# Antibody recognition of a Nitrosopumilus output domain-containing protein

The surface covered by the binder was largely helical, with a hydrophobic patch flanked by polar and charged side chains, many of them acidic. It belonged to a Nitrosopumilus output domain-containing protein from Nitrososphaerota, and the binder was an antibody Fv. All structures and changes in binding described here were computed, not measured.

Target sequence: MNLIQLQSSQSVSSNDSRAALVLSIEIVLMRKGGPQYHQVLARLERDYECKIFDCYEHPEFLKSVLQEVYPNDYQRIIDDLIVELDEMATQKEIAEFLNLLR

Starting Fv: VH: DVKLQESGGGLVQPGGSLKLSCAASGFIFSVYGMSWVRQTPEKRLEWVAYIGGYDGTTYYPDTVKGRFTISRDNAKNTLYLQMNSLKEDTAMYYCARSMGGLKSPSEMDVWGAGTTVTVSS VL: DIQMTQSPSSLSASLGGKVTITCKASQDISRNLAWYQHKPGKGPRLLIHYRKALQPGIPSRFSGSGSGRDYSFSISNLEPEDIATYYCLQYGNPYTFGGGTKLEIK

Backbone model:
């Protein structure tokens, strides 16, 4: 189910792209399970002193932690993230971010 | 032009009810977490409600739990606070935008100018 | 509930000077600490989040530091527009503001 709605004439700021991405990441990870979601948060804090929000500037941090916590599901997480982002997945900044996660 | 504008404040008797609104513009409302924060006459800031992006998780402090209800209408870009059983709730009420987090509220980066609620007999 | 103790409650300083405000949490808040500036007639303005990260457009004369339970906020090279009340905020559990510090400039 798409949780992000765009009005057809609304411009998308860089901050909106960041917020949409963070929300979509958290939705996808929570669907996988609460314990693993919290494990992602703890490892980002432990290894990089950051939150998911900060990974917008550092996609490599998120990639490293997700591959560690979800070694067998990493690609499925990226695919689900693209679905959750819907129309926003093609916004330039988001598309570049997703490309770096691959 | 990111903007939050509160409305609906006023004078209300103890035990009464009031519903606040916050109109949002200049950003994609549905993807942000939103909060209500109040400033008391003693100039203390107190958080009173949070709702996550979309129609996400809600949180309340014990001081208002059961009396206040936060809600959002993403189609209208509007945040609401229903306040019931009013008592020591006199304050300036601010609407604030959070930088995401479905379950973990984050820092509030954009605020309105506030609307005043006065509870007096 | 997490308690936030902010000190001092008020202070006066000279233009061009430096001031430091502290917040102490009742438990470890893992750097989830923000600093706000509040002027009458306006909503609070976010200056710093995650203990030390400056918001875009905030001058580098504002700074933050700390970890665990103990956090500090400083303004150097004080300017007249810095007259305001400053608040810390712990977030994540879920929110608690400090009591505020009223800054006056002589």

Binder residues carry the prefix H: (heavy chain) or L: (light chain), and target residues carry none. Numbering is sequential along each chain and follows no antibody scheme.

In the starting model, CDR-H1 lay against Asn15, Asp16, Ala19 and Ala20, while CDR-H2 met the target's N-terminus. CDR-H3 reached Leu23, Glu26, Ile27, Met30 and Phe53, and the light chain faced Glu45, Glu49 and Lys51. Each mutant was built on and compared with the reference, the best design up to that point.

## H:F27L + H:Y32S

H:F27L + H:Y32S was evaluated for its effect on binding, and the prediction was strongly unfavorable. H:Phe27 had made a backbone hydrogen bond to Gln10, while H:Tyr32 had hydrogen-bonded to Asn15 and Asp16 and rested against Asp16 and Ala19. The mutant could not be placed reliably on the target. Serine was probably too short to replace the tyrosine, although either mutation could have contributed.

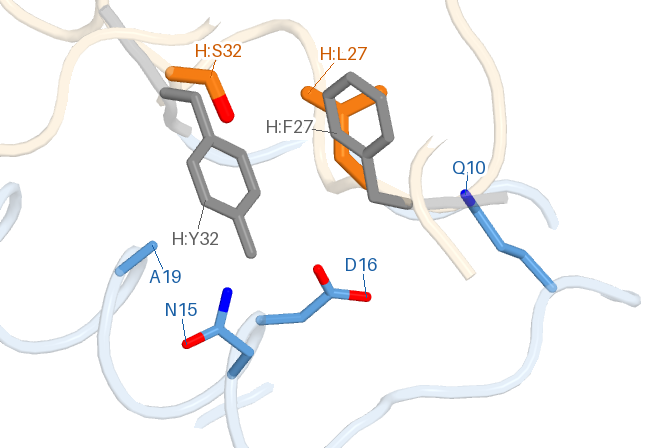
H:F27L + H:Y32S laid onto the reference pose near Gln10, Asn15, Asp16 and Ala19, with old side chains gray, new ones orange and target residues blue. These views use one predicted model apiece and draw its polar contacts as dashes; some don't hold up in repeat predictions, and the text doesn't count them.

## H:V31W

H:V31W likely disfavored complex formation, and by a wide margin. H:Val31 had nestled among Ile4, Ala19, Ala20 and Leu23, whereas the mutant had no dependable binding geometry. A small branched side chain suits close approach to a helix's alanines, and the indole was presumably too bulky.

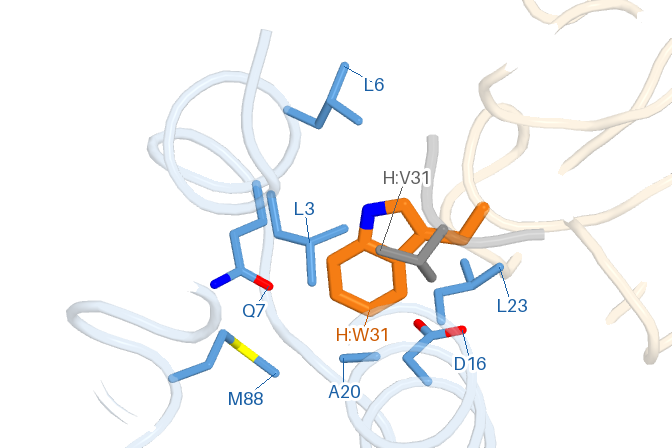
H:V31W with Leu3, Leu6, Asp16, Ala20, Leu23 and Met88.

## H:G53K + H:Y54E

For H:G53K + H:Y54E, predicted affinity stayed about level with the reference, which was retained. In CDR-H2, H:Gly53 had grazed Leu23, and H:Tyr54 had lain against Asn2 and Leu3, hydrogen-bonding to the Asn2 backbone. The mutant adopted a different pose, in which H:Lys53 formed a salt bridge with Glu96 and H:Glu54 sat near that same carboxylate. Attraction and repulsion may have offset each other.

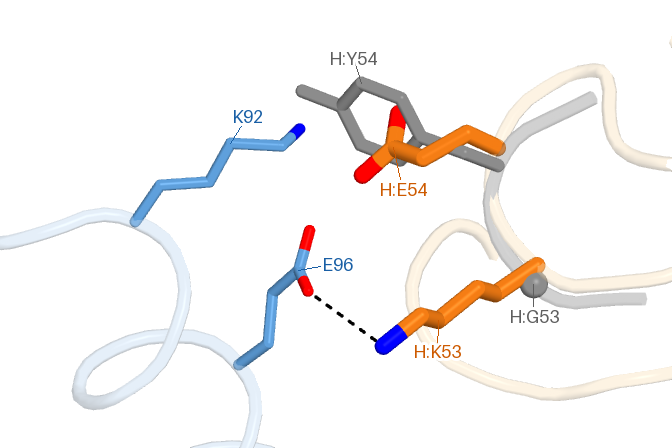
H:G53K + H:Y54E near Lys92 and Glu96, with the reference binder laid onto the mutant's pose.

## H:Y54G

The H:Y54G mutant was predicted to bind worse. It lacked the ring that had met Asn2 and Leu3, and its position on the target was uncertain. Glycine removes the side chain and also frees the backbone, so a looser CDR-H2 may have mattered alongside the lost packing.

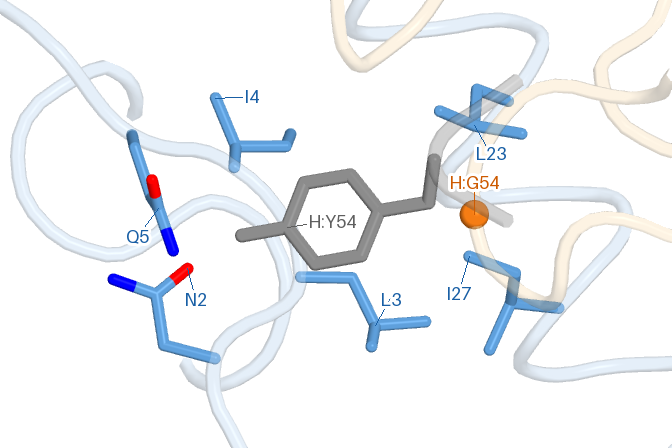
H:Y54G laid onto the reference pose beside Asn2, Leu3, Ile4 and Leu23.

## H:Y54W

When H:Y54W was examined, the prediction was little change in binding, and tyrosine was kept. Tryptophan preserved the packing against Asn2 and Leu3, hydrogen-bonded to Asn2 and also reached Ile4. The N-terminal segment evidently had room for a larger ring but offered no clear reward for it.

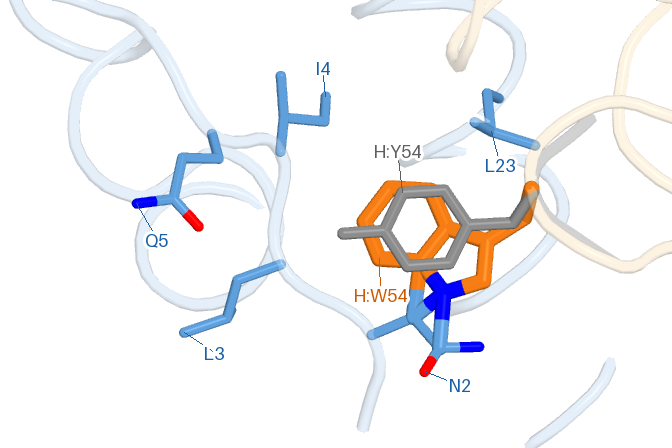
H:Y54W with Asn2, Leu3, Ile4, Gln5 and Leu23.

## H:M99H

H:M99H was assessed for its effect on binding, and the computed verdict was unfavorable. H:Met99 in CDR-H3 had leaned on Asn15 and Phe53, and no trustworthy arrangement emerged with histidine. A rigid, polar ring may have fitted beside Phe53 less readily than the flexible methionine.

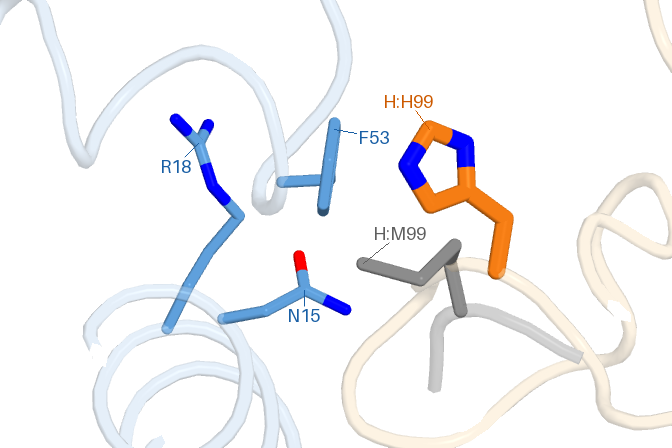
H:M99H laid onto the reference pose near Asn15, Arg18 and Phe53.

## H:V31Y

H:V31Y was expected to hinder complex formation. Tyrosine still touched Ala19 and Ala20 but exchanged Ile4 and Leu23 for Leu3 and Asp16. Elsewhere, H:Ile28 lost Val12, H:Met99 lost Phe53 and H:Lys103 lost Met30. Together with H:V31W, this suggested that a large ring here disturbed the seating of the wider interface.

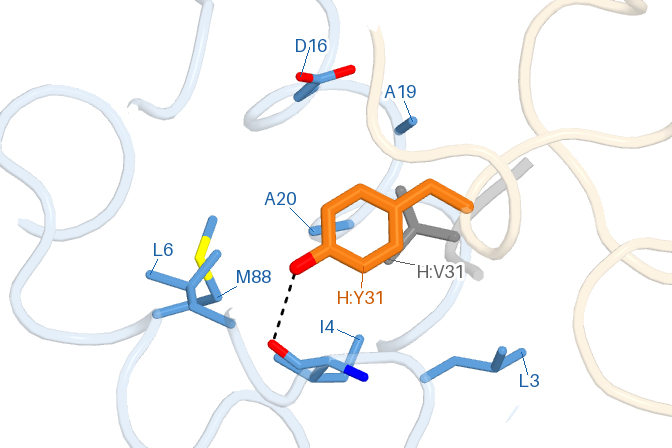
H:V31Y with Leu3, Ile4, Asp16, Ala19 and Ala20.

## H:R97P + H:G101D

For H:R97P + H:G101D, modelled affinity fell sharply. Both CDR-H3 residues had made only glancing contact, H:Arg97 with Asn15 and H:Gly101 with Val22 and Glu26, and the mutant gave no convincing complex. Proline may have distorted the base of the loop, or aspartate may have been repelled by Glu26, but the effects were not separated.

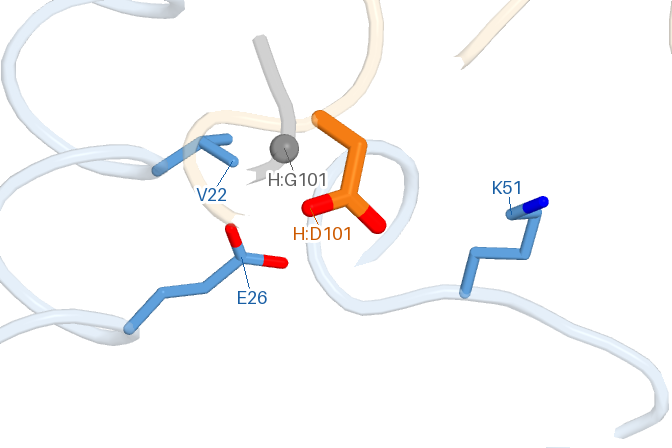
H:G101D laid onto the reference pose near Val22, Glu26 and Lys51.

## H:D109P + L:Y91V

With H:D109P + L:Y91V, the Fv was computed to bind far worse. H:Asp109 in CDR-H3 had only brushed Asn15, as L:Tyr91 in CDR-L3 had brushed Lys51, and the mutant's placement was unresolved. Such light contacts did not explain the loss. Either residue may have helped to shape the binding loops.

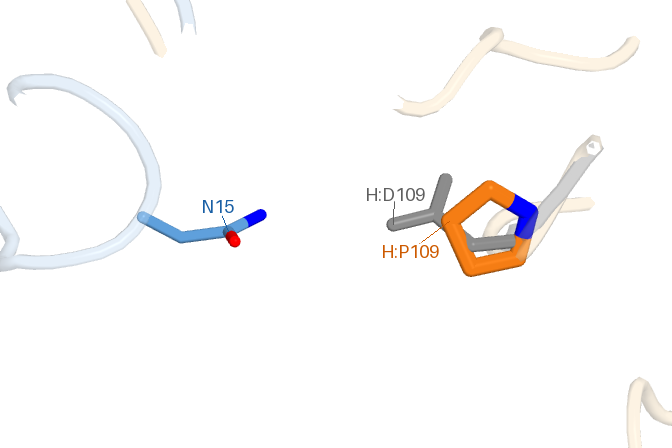
H:D109P laid onto the reference pose beside Asn15.

## H:Y32M + H:R97H

Examination of H:Y32M + H:R97H gave a prediction of greatly reduced binding. No reliable pose was found. Methionine lacks the ring and hydroxyl with which H:Tyr32 had engaged the Asn15 and Asp16 region, a plausible cause of the decline. The replacement of H:Arg97, at the fringe of Asn15, could also have played a part.

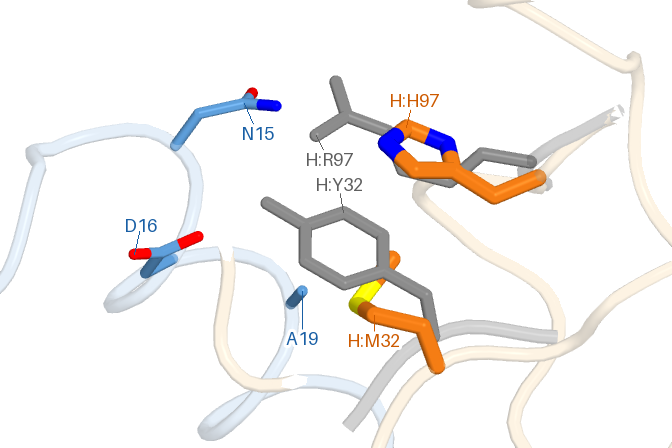
H:Y32M + H:R97H laid onto the reference pose near Asn15, Asp16 and Ala19.

## H:F27K

H:F27K was evaluated, and its predicted effect on binding was unfavorable. The mutant's orientation remained in doubt. H:Phe27 had engaged Gln10 only through a backbone hydrogen bond, which did not explain a side-chain preference. The ring may instead have supported the conformation of CDR-H1, a role poorly suited to lysine.

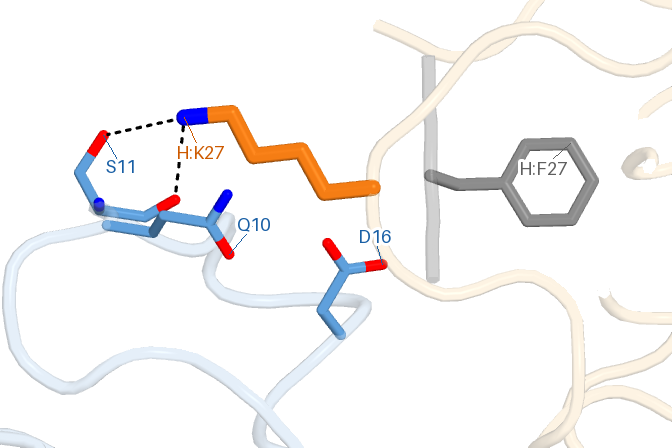
H:F27K with Gln10, Ser11 and Asp16.

## H:Y54F + H:G101S

H:Y54F + H:G101S likely left complex formation about unchanged, and the starting design remained the reference. H:Phe54 kept the contact with Leu3 but lost those with Asn2. H:Ser101 hydrogen-bonded to Glu26, which glycine had scarcely reached. The gain may have balanced the loss, or both may have been unimportant.

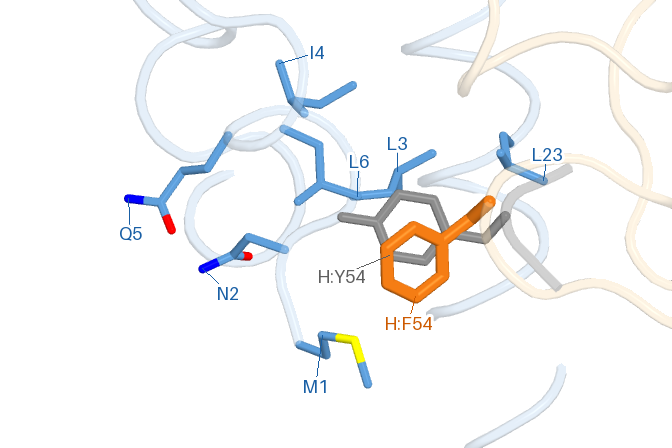
H:Y54F with Asn2, Leu3, Ile4 and Leu23.

## H:K103W

For H:K103W, predicted affinity rose, and the mutant became the reference. H:Lys103 in CDR-H3 had rested on Met30 alone. Tryptophan covered both Met30 and Glu26 and made a backbone hydrogen bond to the latter, although the salt bridge from L:Arg31 to Glu49 was lost. Aromatic rings pair well with methionine, and broad packing apparently served this spot better than a positive charge.

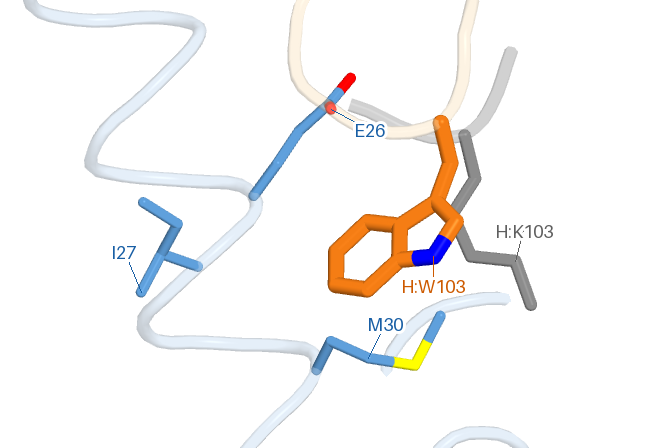
H:K103W with Glu26, Ile27 and Met30.

## H:W103Y + L:Y50K

The H:W103Y + L:Y50K mutant was predicted to bind better, and both mutations were carried forward. H:Tyr103 retained the tryptophan's contacts and added Tyr37. In CDR-L2, L:Tyr50 had hydrogen-bonded to Glu45 and lain along Glu49, Cys50 and Lys51. Lysine instead bonded to the Glu49 backbone and reached Asp54 in a salt bridge, a good chemical match for this acidic edge.

Elsewhere, H:Val31 gained contact with Leu23, and hydrogen bonds formed from the H:Pro105 backbone to Lys51 and from L:Ser30 to Glu45. The salt bridges from L:Arg31 to Glu45 and from L:Arg51 to Glu49 disappeared, as did the hydrogen bond from L:Asn32 to Lys51. Neither mutation could be credited alone.

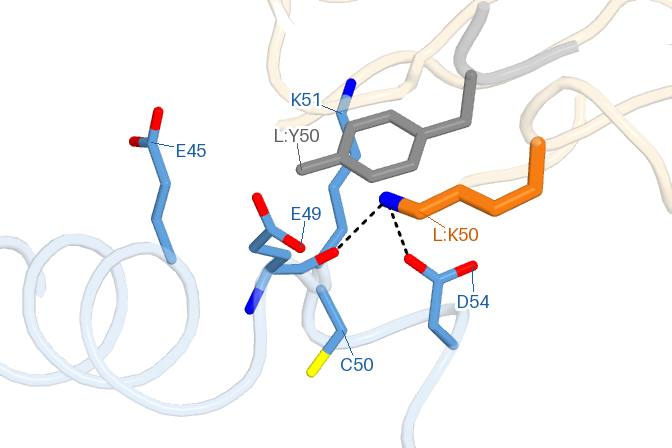
L:Y50K with Glu45, Glu49, Cys50, Lys51 and Asp54.

## H:I28D

When H:I28D was examined, the prediction was much weaker binding. Aspartate at this CDR-H1 position kept the backbone hydrogen bond and packing with Asp16 but lost Leu6. H:Val31 also parted from Ile4, and the newly formed hydrogen bonds of H:Pro105 and L:Ser30 vanished. Trading a hydrophobic contact for a carboxylate beside Asp16 probably cost packing and introduced repulsion.

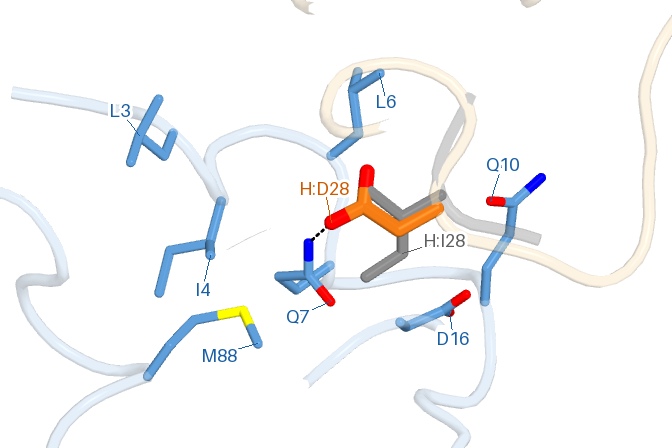
H:I28D with Ile4, Leu6, Gln10, Asp16 and Met88.

## L:P94L

L:P94L was assessed for its effect on binding, and the computed verdict was favorable, so it joined the reference. Neither proline nor leucine at this CDR-L3 position touched the target consistently, leaving the gain unexplained by contacts. An indirect effect on loop shape or chain pairing was possible.

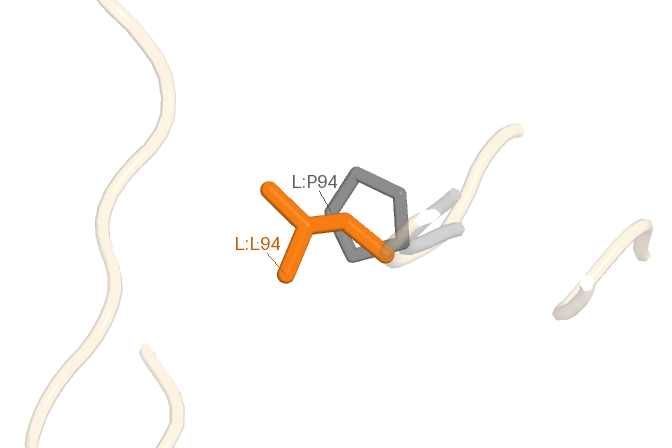
L:P94L, with no target residue near enough to be drawn.

## H:Y54D + H:M99S

H:Y54D + H:M99S likely favored complex formation, and the pair was carried forward. H:Asp54 gave up the tyrosine's contact with Leu3 and merely skimmed Leu23, while H:Ser99 still met Phe53. H:Leu102 gained packing against Glu26 and Ile27, and H:Ser104 gained a backbone hydrogen bond to Lys51. In exchange, H:Ile28 lost its backbone bond to Asp16 and H:Tyr32 its packing against Asn15. The smaller side chains may have let CDR-H3 settle more closely, though their separate contributions were unknown.

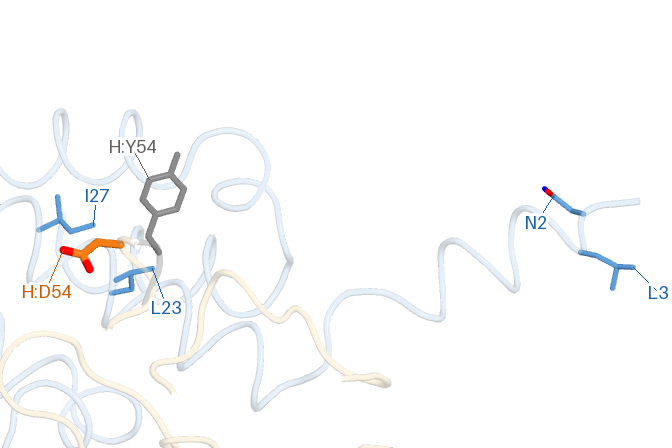
H:Y54D with Asn2, Leu3, Leu23 and Ile27.

## H:Y32F + H:S99Q

For H:Y32F + H:S99Q, predicted affinity fell far below that of the reference. H:Phe32 lay against Asn15, Asp16 and Ala19 but made none of the tyrosine's hydrogen bonds. H:Gln99 kept Phe53 and hydrogen-bonded to Asn15, H:Ile28 regained its backbone bond to Asp16, and H:Leu102 lost Ile27. The missing hydroxyl was a plausible cause, although crowding by glutamine could not be excluded.

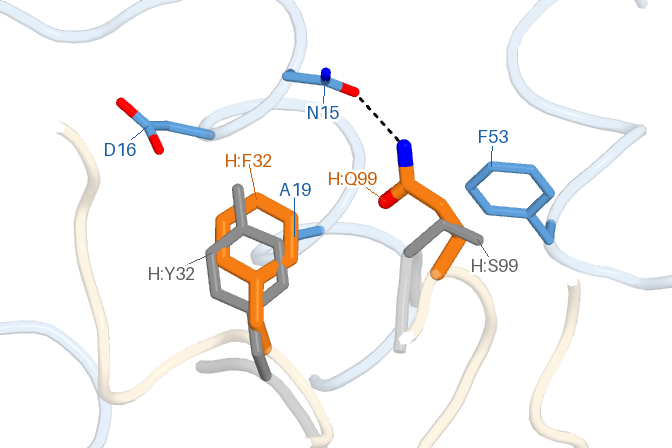
H:Y32F + H:S99Q with Asn15, Asp16, Ala19 and Phe53.

## The resulting design and the target's preferences

The best design carried H:Y54D + H:M99S + H:K103Y + L:Y50K + L:P94L. It was predicted to bind far better than the starting Fv, and its interface was modelled with confidence.

Final Fv: VH: DVKLQESGGGLVQPGGSLKLSCAASGFIFSVYGMSWVRQTPEKRLEWVAYIGGDDGTTYYPDTVKGRFTISRDNAKNTLYLQMNSLKEDTAMYYCARSSGGLYSPSEMDVWGAGTTVTVSS VL: DIQMTQSPSSLSASLGGKVTITCKASQDISRNLAWYQHKPGKGPRLLIHKRKALQPGIPSRFSGSGSGRDYSFSISNLEPEDIATYYCLQYGNLYTFGGGTKLEIK

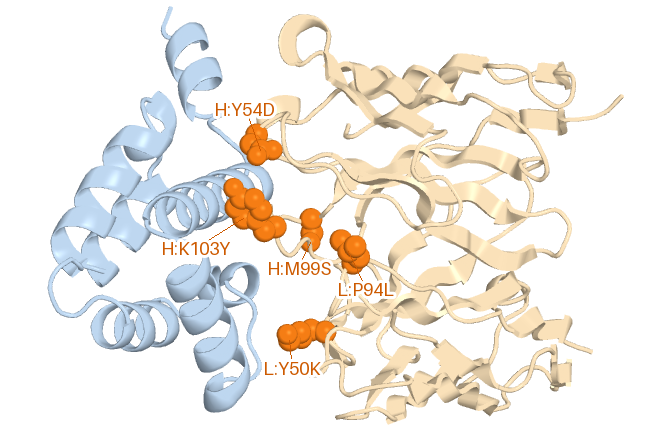
The whole final complex, with the target pale blue, the binder pale orange and the side chains that differ from the start as orange spheres.

In CDR-H1, the predictions favored a hydrophobic H:Ile28 beside Val12 and Asp16, a compact H:Val31 over Ala19 and Ala20, and H:Tyr32 hydrogen-bonded to Asn15 and Asp16. Every mutant lacking that tyrosine fared far worse, although each carried a second mutation.

In CDR-H3, they favored an aromatic residue at H:103 against Glu26 and Met30, next to H:Leu102 on Leu23 and Ile27. A small serine sufficed at H:99 beside Phe53, and the loop's backbone held Lys51. On the acidic edge, the preferred design paired L:Arg31 with Glu49 and L:Lys50 with Asp54, the lysine having arrived together with H:Tyr103. Position H:54 accepted varied side chains, though not glycine, and leucine at L:94 helped without steady target contact.

The predictions argued against large rings at H:31, a negative charge at H:28, lysine at H:27 and histidine at H:99. Prolines at the base of CDR-H3 also appeared unwise, although they were seen only in double mutants. Overall, the modelled target preferred a snug CDR-H1, aromatic cover for Met30 and a positive charge within reach of Asp54.